# Substitutions in a nanobody against a winged helix-turn-helix regulator

The starting design was a 118-residue nanobody modelled against a winged helix-turn-helix transcriptional regulator from Sphingomonadales.

Target sequence: MMNVAYKGLHFANCNDVAPILYRLAEKWPILVMMVLATGPRHFNQLRREAEGISQRMLTRTLRTLERDGLVSRTVQDTCPPRVDYALTSLGESFRDPIAALGTWALHHVHDIRRAQLRYDRLQAEA

Starting nanobody: QVQLVESGGGLVRPGGSLRLSCAASGSISSFNGVGWYRQAPGKQRELVARITNSGRTLYADSVKGRFTISRDNAKNAVYLQMNSLKPEDTAVYYCNALTLRGFLTDYWGQGTQVTVSS

Modelled complex:
Amino acid sequence: MMNVAYKGLHFANCNDVAPILYRLAEKWPILVMMVLATGPRHFNQLRREAEGISQRMLTRTLRTLERDGLVSRTVQDTCPPRVDYALTSLGESFRDPIAALGTWALHHVHDIRRAQLRYDRLQAEA
Amino acid sequence: QVQLVESGGGLVRPGGSLRLSCAASGSISSFNGVGWYRQAPGKQRELVARITNSGRTLYADSVKGRFTISRDNAKNAVYLQMNSLKPEDTAVYYCNALTLRGFLTDYWGQGTQVTVSS
């Protein structure tokens, strides 16, 4: 019976990985990480470049990314003090996966839309 | 489209200095960030330094205080001044330019070898 060890390993990997993927594939984490991939920013720069994000949503997004170890927050010793956000080494390593997934989606957006319209038309005829 | 050409690599003794240059075929001000990566044999490519359009910089911890990134928009170039070089700095150094246009697009140079050895 190959299933018990194989099922347990398979199931545990899904349970461990899926919450991370769900969290990181959302719009705002992706956009914030894309901006920070180009270099450090302070909060107001991020808010301007991630157009449409609310201050509350940006704060939540940065906290989540910091908690996941993808973003670092550094207080600069200036007057007034400045806070810089930057990708960590771990955050930098996520850059290629983000680009790969986004490029795939960009290349297929019209095909997916066409399929959605076909599905919706067929459902309306039922 | 955009081509990046590195120069300034070579062989240097520990404690020595090198200055890497990256010439871009397009305007470097059109990129959201430009920087330097390095890859030693058997290791993953790692970020060394990055500079934004506003002049904010990021350095890897292993090079802070020894390396300085700068840009010259008039000469359309990015520079990496490397001081107090160590054998651990031996790698191929790549110029990188990154734009948010499209989705997340980068351009890479072909790399320049830096070897720090006695």

Residues are numbered sequentially along each chain, not by an antibody scheme. All structures and binding effects were predicted rather than measured, and may be mistaken.

The binder's CDR2 lay along the target loop from Gly39 to His42, while CDR3 covered a helical surface including target Met34, Thr38 and Ala99. Binder Tyr37, in the framework, hydrogen-bonded to target Glu92 and Arg95, and binder Asp106 formed a salt bridge with the same arginine. Each variant was compared with its parent, the best design up to that point.

## Serine in place of Gly33

Binder Gly33, in CDR1, only grazed target Thr38. With serine introduced, binding was predicted to stay about the same, and the parent was retained. The serine met Thr38 and hydrogen-bonded to its backbone, a gain perhaps offset by the cost of burying a hydroxyl.

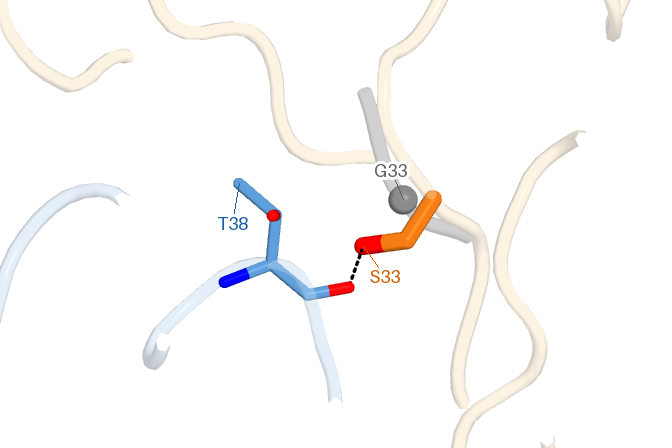
Serine (orange) in place of binder Gly33 (gray), with target Thr38 (blue). These views use one predicted model apiece and draw its polar contacts as dashes; the description keeps to bonds found in a majority of the models.

## Methionine in place of Arg56

In CDR2, Arg56 touched target His42, hydrogen-bonded to target Gln45 and formed a salt bridge with target Asp84. The methionine variant's predicted affinity was higher, and it became the parent. Methionine lay against target Pro40, Arg41, His42 and Asp84. A flexible nonpolar chain probably suited this loop, and removing a positive charge near target Arg41 may also have helped.

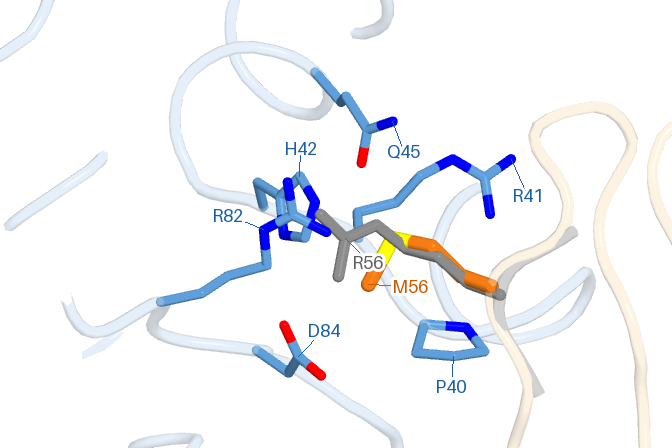
Methionine in place of Arg56, with target Pro40, Arg41, His42, Gln45 and Asp84.

## Methionine in place of Arg50

Arg50 of CDR2 rested on target Thr38 and Gly39, near the like charge of target Arg95. The computed effect of methionine was to reduce binding, so arginine stayed. Methionine kept both packing contacts and removed the charge, although binder Leu104 lost contact with Arg95. Arginine's ability to hydrogen-bond to the target backbone may have outweighed any repulsion.

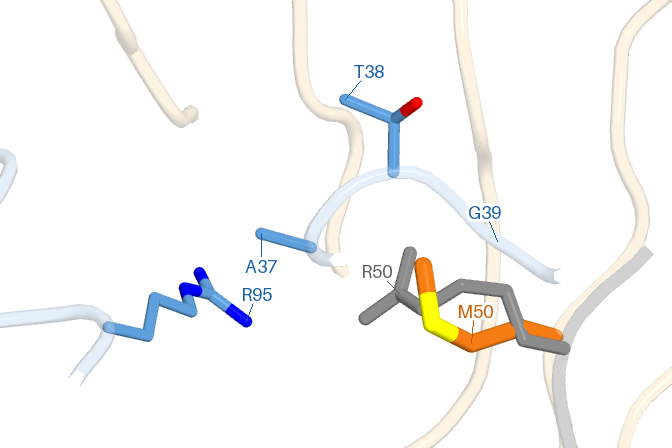
Methionine in place of Arg50, with target Ala37, Thr38, Gly39 and Arg95.

## Phenylalanine in place of Leu104

Leu104 of CDR3 contacted target Ala37, Arg95 and Ala99. Modelled engagement of the target persisted essentially unchanged with phenylalanine, which was not adopted. The ring kept those contacts and added target Met34, but binder Phe103 lost target Ala99, suggesting that packing was merely redistributed.

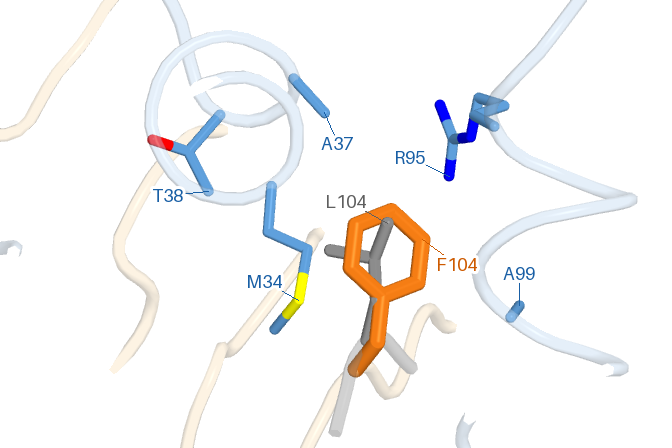
Phenylalanine in place of Leu104, with target Met34, Ala37, Arg95 and Ala99.

## Isoleucine in place of Thr52

Thr52 of CDR2 sat against target Gly39. When isoleucine was introduced, expected binding remained similar, and the parent stood. Isoleucine additionally reached target Pro40 and Arg41, and the contacts did not explain why this brought no advantage.

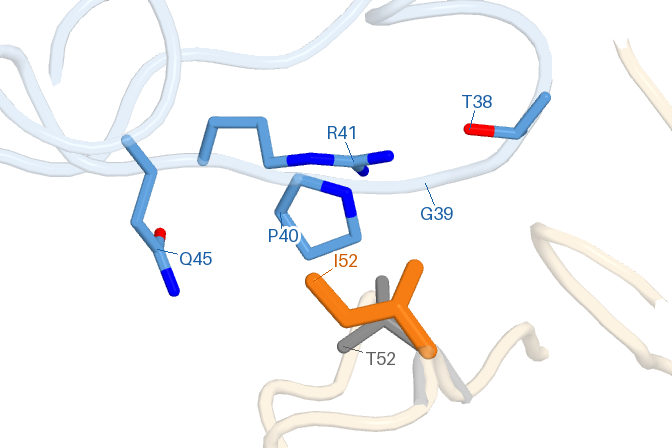
Isoleucine in place of Thr52, with target Gly39, Pro40 and Arg41.

## Isoleucine in place of Leu58

Leu58 of CDR2 spanned target Pro40 and Ala86. The isoleucine variant's computed affinity roughly matched the parent's, and leucine was kept. The isomer touched only Pro40, which suggested that the Ala86 contact contributed little.

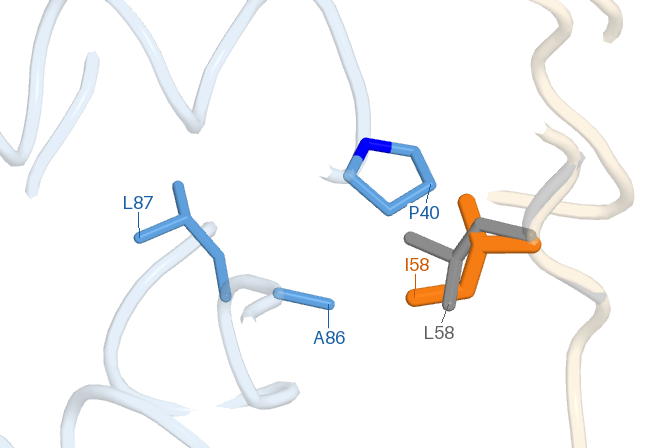
Isoleucine in place of Leu58, with target Pro40, Ala86 and Leu87.

## Valine in place of Phe103

The ring of Phe103, in CDR3, lay across target Met34, Ile98, Ala99 and Gly102. Valine's predicted effect was to improve binding, and it was carried forward with Met56. Valine touched only Gly102, and binder Leu100 lost target Thr38, so the contacts did not account for the gain. Possibly the ring had been costly to accommodate against the helices.

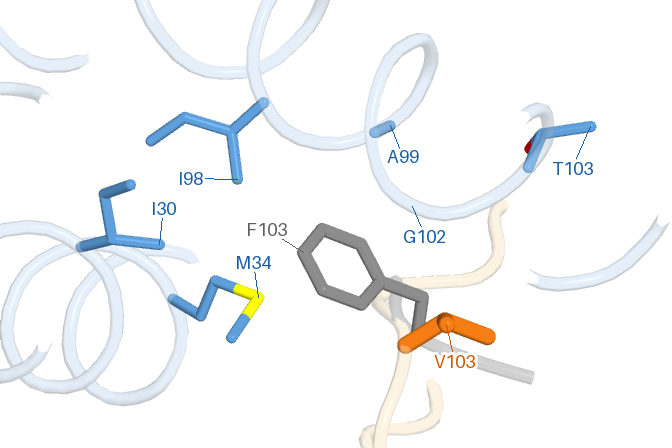
Valine in place of Phe103, with target Met34, Ile98, Ala99 and Gly102.

## Phenylalanine in place of Leu104, beside Val103

In the new parent, Leu104 touched target Met34, Ala37 and Arg95. Modelled engagement waned with phenylalanine, and leucine remained. The ring exchanged Ala37 for target Ala99, while binder Leu100 regained target Thr38. Since this substitution had been neutral beside binder Phe103, its effect apparently depended on how its neighbour shaped the loop.

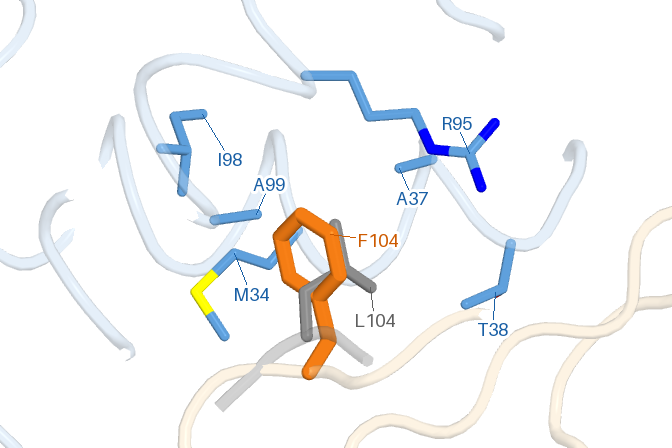
Phenylalanine in place of Leu104, with target Met34, Ala37, Thr38, Arg95 and Ala99.

## Threonine in place of Leu100

Leu100 of CDR3 covered target Met34 and Val35. Introducing threonine was predicted to weaken binding, and the variant was set aside. Threonine retained only Met34, probably because its short, branched side chain could not span this nonpolar patch.

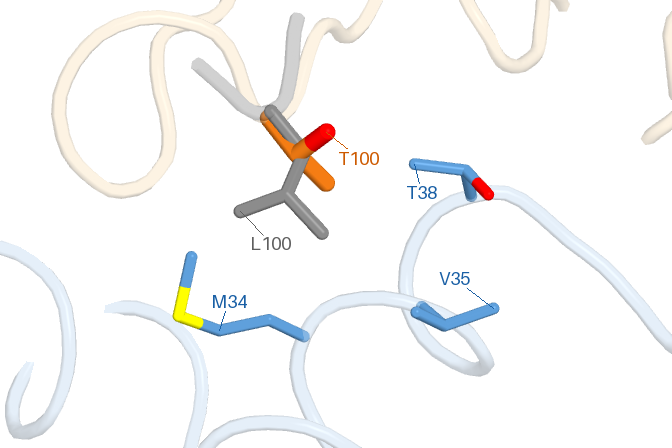
Threonine in place of Leu100, with target Met34, Val35 and Thr38.

## Glutamate in place of Thr57

Thr57 of CDR2 made only marginal contact with target Pro40. Predicted affinity was about the same with glutamate, leaving the parent in place. Glutamate was equally peripheral, so its charge presumably remained in solvent.

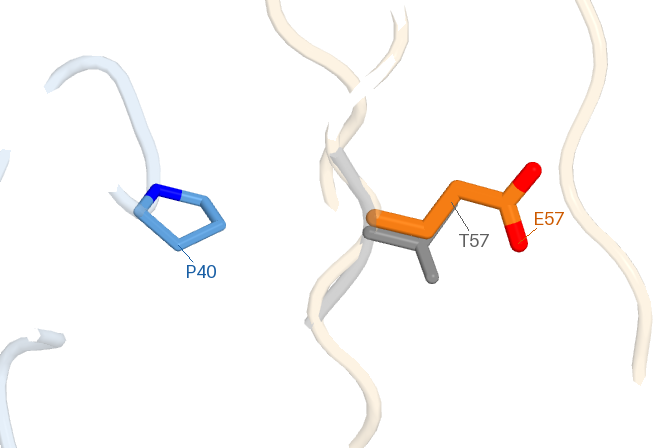
Glutamate in place of Thr57, with target Pro40.

## Threonine in place of Gly33

Binder Gly33 still lay at the edge of contact with target Thr38. The computed effect of threonine was to reduce binding sharply, and glycine was kept. No reliable pose emerged from which to read contacts. Because serine had been tolerated, the extra methyl group may have crowded the site or strained the backbone.

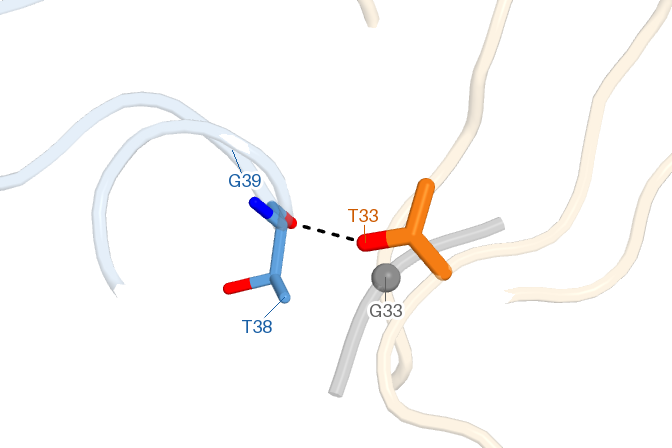
Threonine in place of Gly33, with target Thr38 and Gly39.

## Tyrosine in place of Gly33

Tyrosine put an aromatic ring where the same glycine skimmed target Thr38. Predicted engagement fell steeply, and the variant was discarded. The complex could not be modelled with confidence, but a lack of room for the ring was a plausible cause.

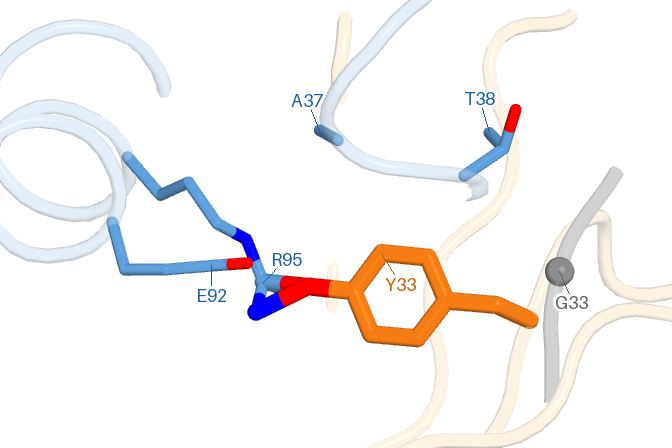
Tyrosine in place of Gly33, with target Ala37, Thr38, Glu92 and Arg95.

## Serine in place of Leu98

Binder Leu98, in CDR3, leaned on target Thr38. With serine introduced, binding was predicted to improve, and Ser98 joined Met56 and Val103 in the parent. Serine kept that contact and hydrogen-bonded to target Arg95. Elsewhere, binder Arg45 gained a salt bridge with target Asp96, binder Thr52 reached target Pro40, and binder Arg50 traded contact with target Gly39 for a hydrogen bond to the Thr38 backbone. The smaller, polar side chain may have let the whole interface settle differently.

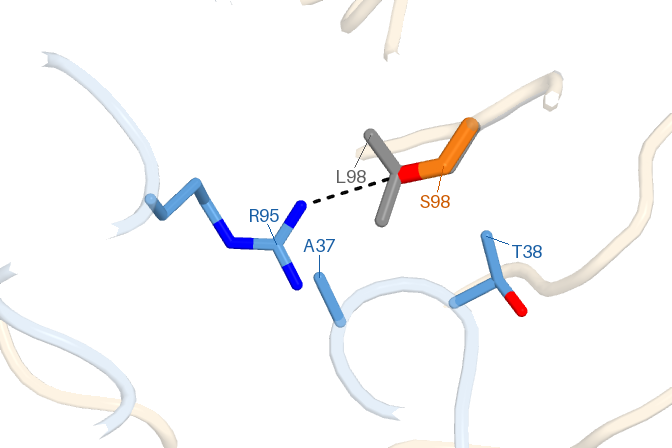
Serine in place of Leu98, with target Ala37, Thr38 and Arg95.

## Aspartate in place of Gly33

In this parent too, Gly33 scarcely met target Thr38. The aspartate variant's predicted affinity was lower, and it was not kept. Aspartate touched Thr38 and hydrogen-bonded to the backbone of target Gly39, but binder Arg50 lost its hold on Thr38, and binder Ser54 its hydrogen bond to target Gln45. The new side chain seemingly displaced more useful interactions than it supplied.

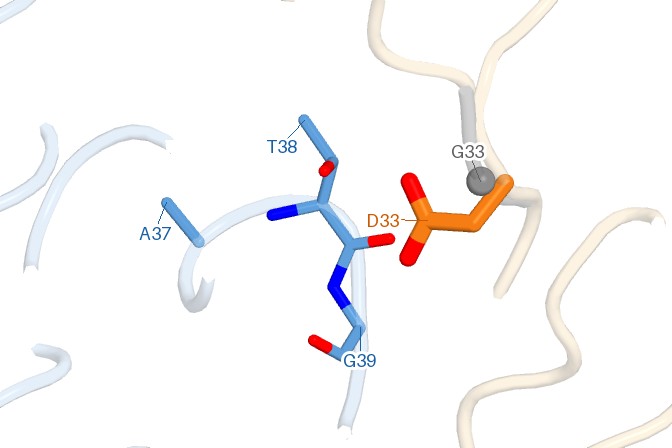
Aspartate in place of Gly33, with target Ala37, Thr38 and Gly39.

## Tryptophan in place of Thr57

Binder Thr57 continued to brush target Pro40. Tryptophan did essentially nothing to computed binding and was not adopted. Even this large ring hardly reached Pro40, consistent with an outward-facing position. Binder Ser98 lost its contacts with target Thr38 and Arg95 at no evident cost.

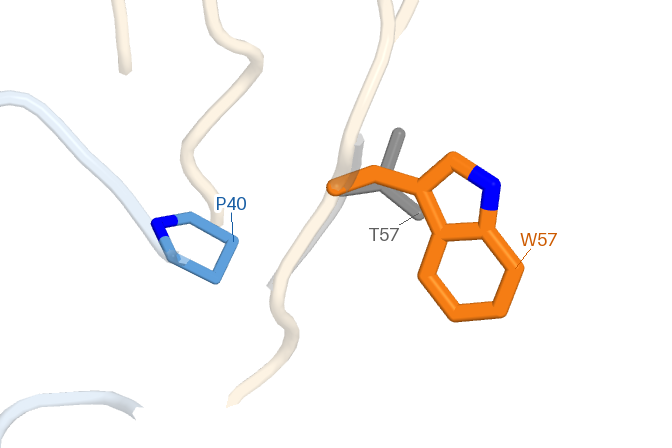
Tryptophan in place of Thr57, with target Pro40.

## Glutamate in place of Leu100

Binder Leu100 still rested on target Met34 and Val35. Modelled engagement persisted at about the same level with glutamate, and the parent was retained. Glutamate kept both contacts, as threonine had not, suggesting that reach mattered more than strict hydrophobicity. The hydrogen bond from binder Ser98 to target Arg95 again disappeared, so that bond alone was unlikely to explain serine's benefit.

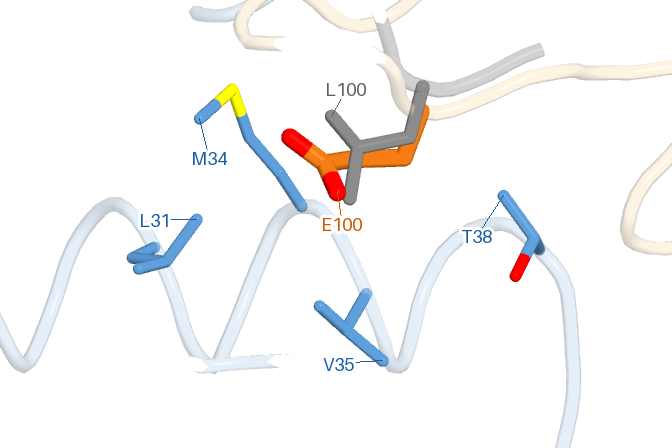
Glutamate in place of Leu100, with target Leu31, Met34, Val35 and Thr38.

## The design with Met56, Ser98 and Val103

The best design overall carried methionine in place of Arg56, serine in place of Leu98 and valine in place of Phe103. It was predicted to bind far better than the starting nanobody, and its interface was modelled with confidence.

Final nanobody: QVQLVESGGGLVRPGGSLRLSCAASGSISSFNGVGWYRQAPGKQRELVARITNSGMTLYADSVKGRFTISRDNAKNAVYLQMNSLKPEDTAVYYCNASTLRGVLTDYWGQGTQVTVSS

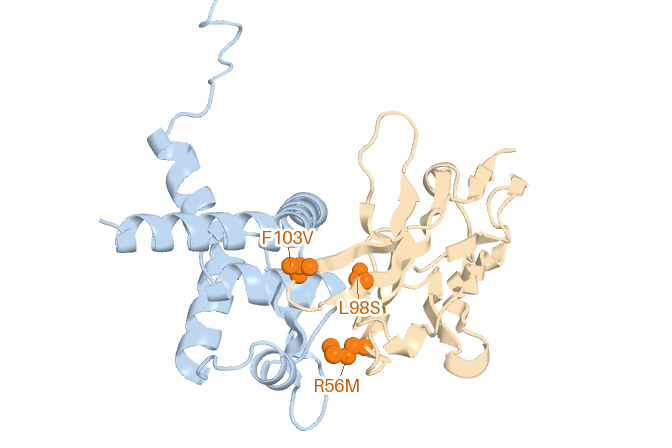
The final complex, with the target pale blue, the binder pale orange and the substituted side chains as orange spheres.

Along the target loop around Pro40, the predictions favoured a flexible nonpolar side chain at binder position 56 and arginine at 50, with threonine or isoleucine at 52 and either leucine isomer at 58. Against the target helices, they favoured a small polar residue at binder position 98, compact valine at 103 beside leucine at 104, and enough length at 100 to reach target Val35. Binder Tyr37, Arg45 and Asp106 supplied polar partners for target Glu92, Asp96 and Arg95, respectively, although they were never varied. Binder position 57 appeared indifferent to charge and size.

The predictions argued against anything larger than serine at binder position 33, methionine at 50, threonine at 100, and phenylalanine at 104 beside Val103. Added contacts were by themselves a poor guide, and at binder positions 98 and 103 the smaller side chain gave the better predicted binding.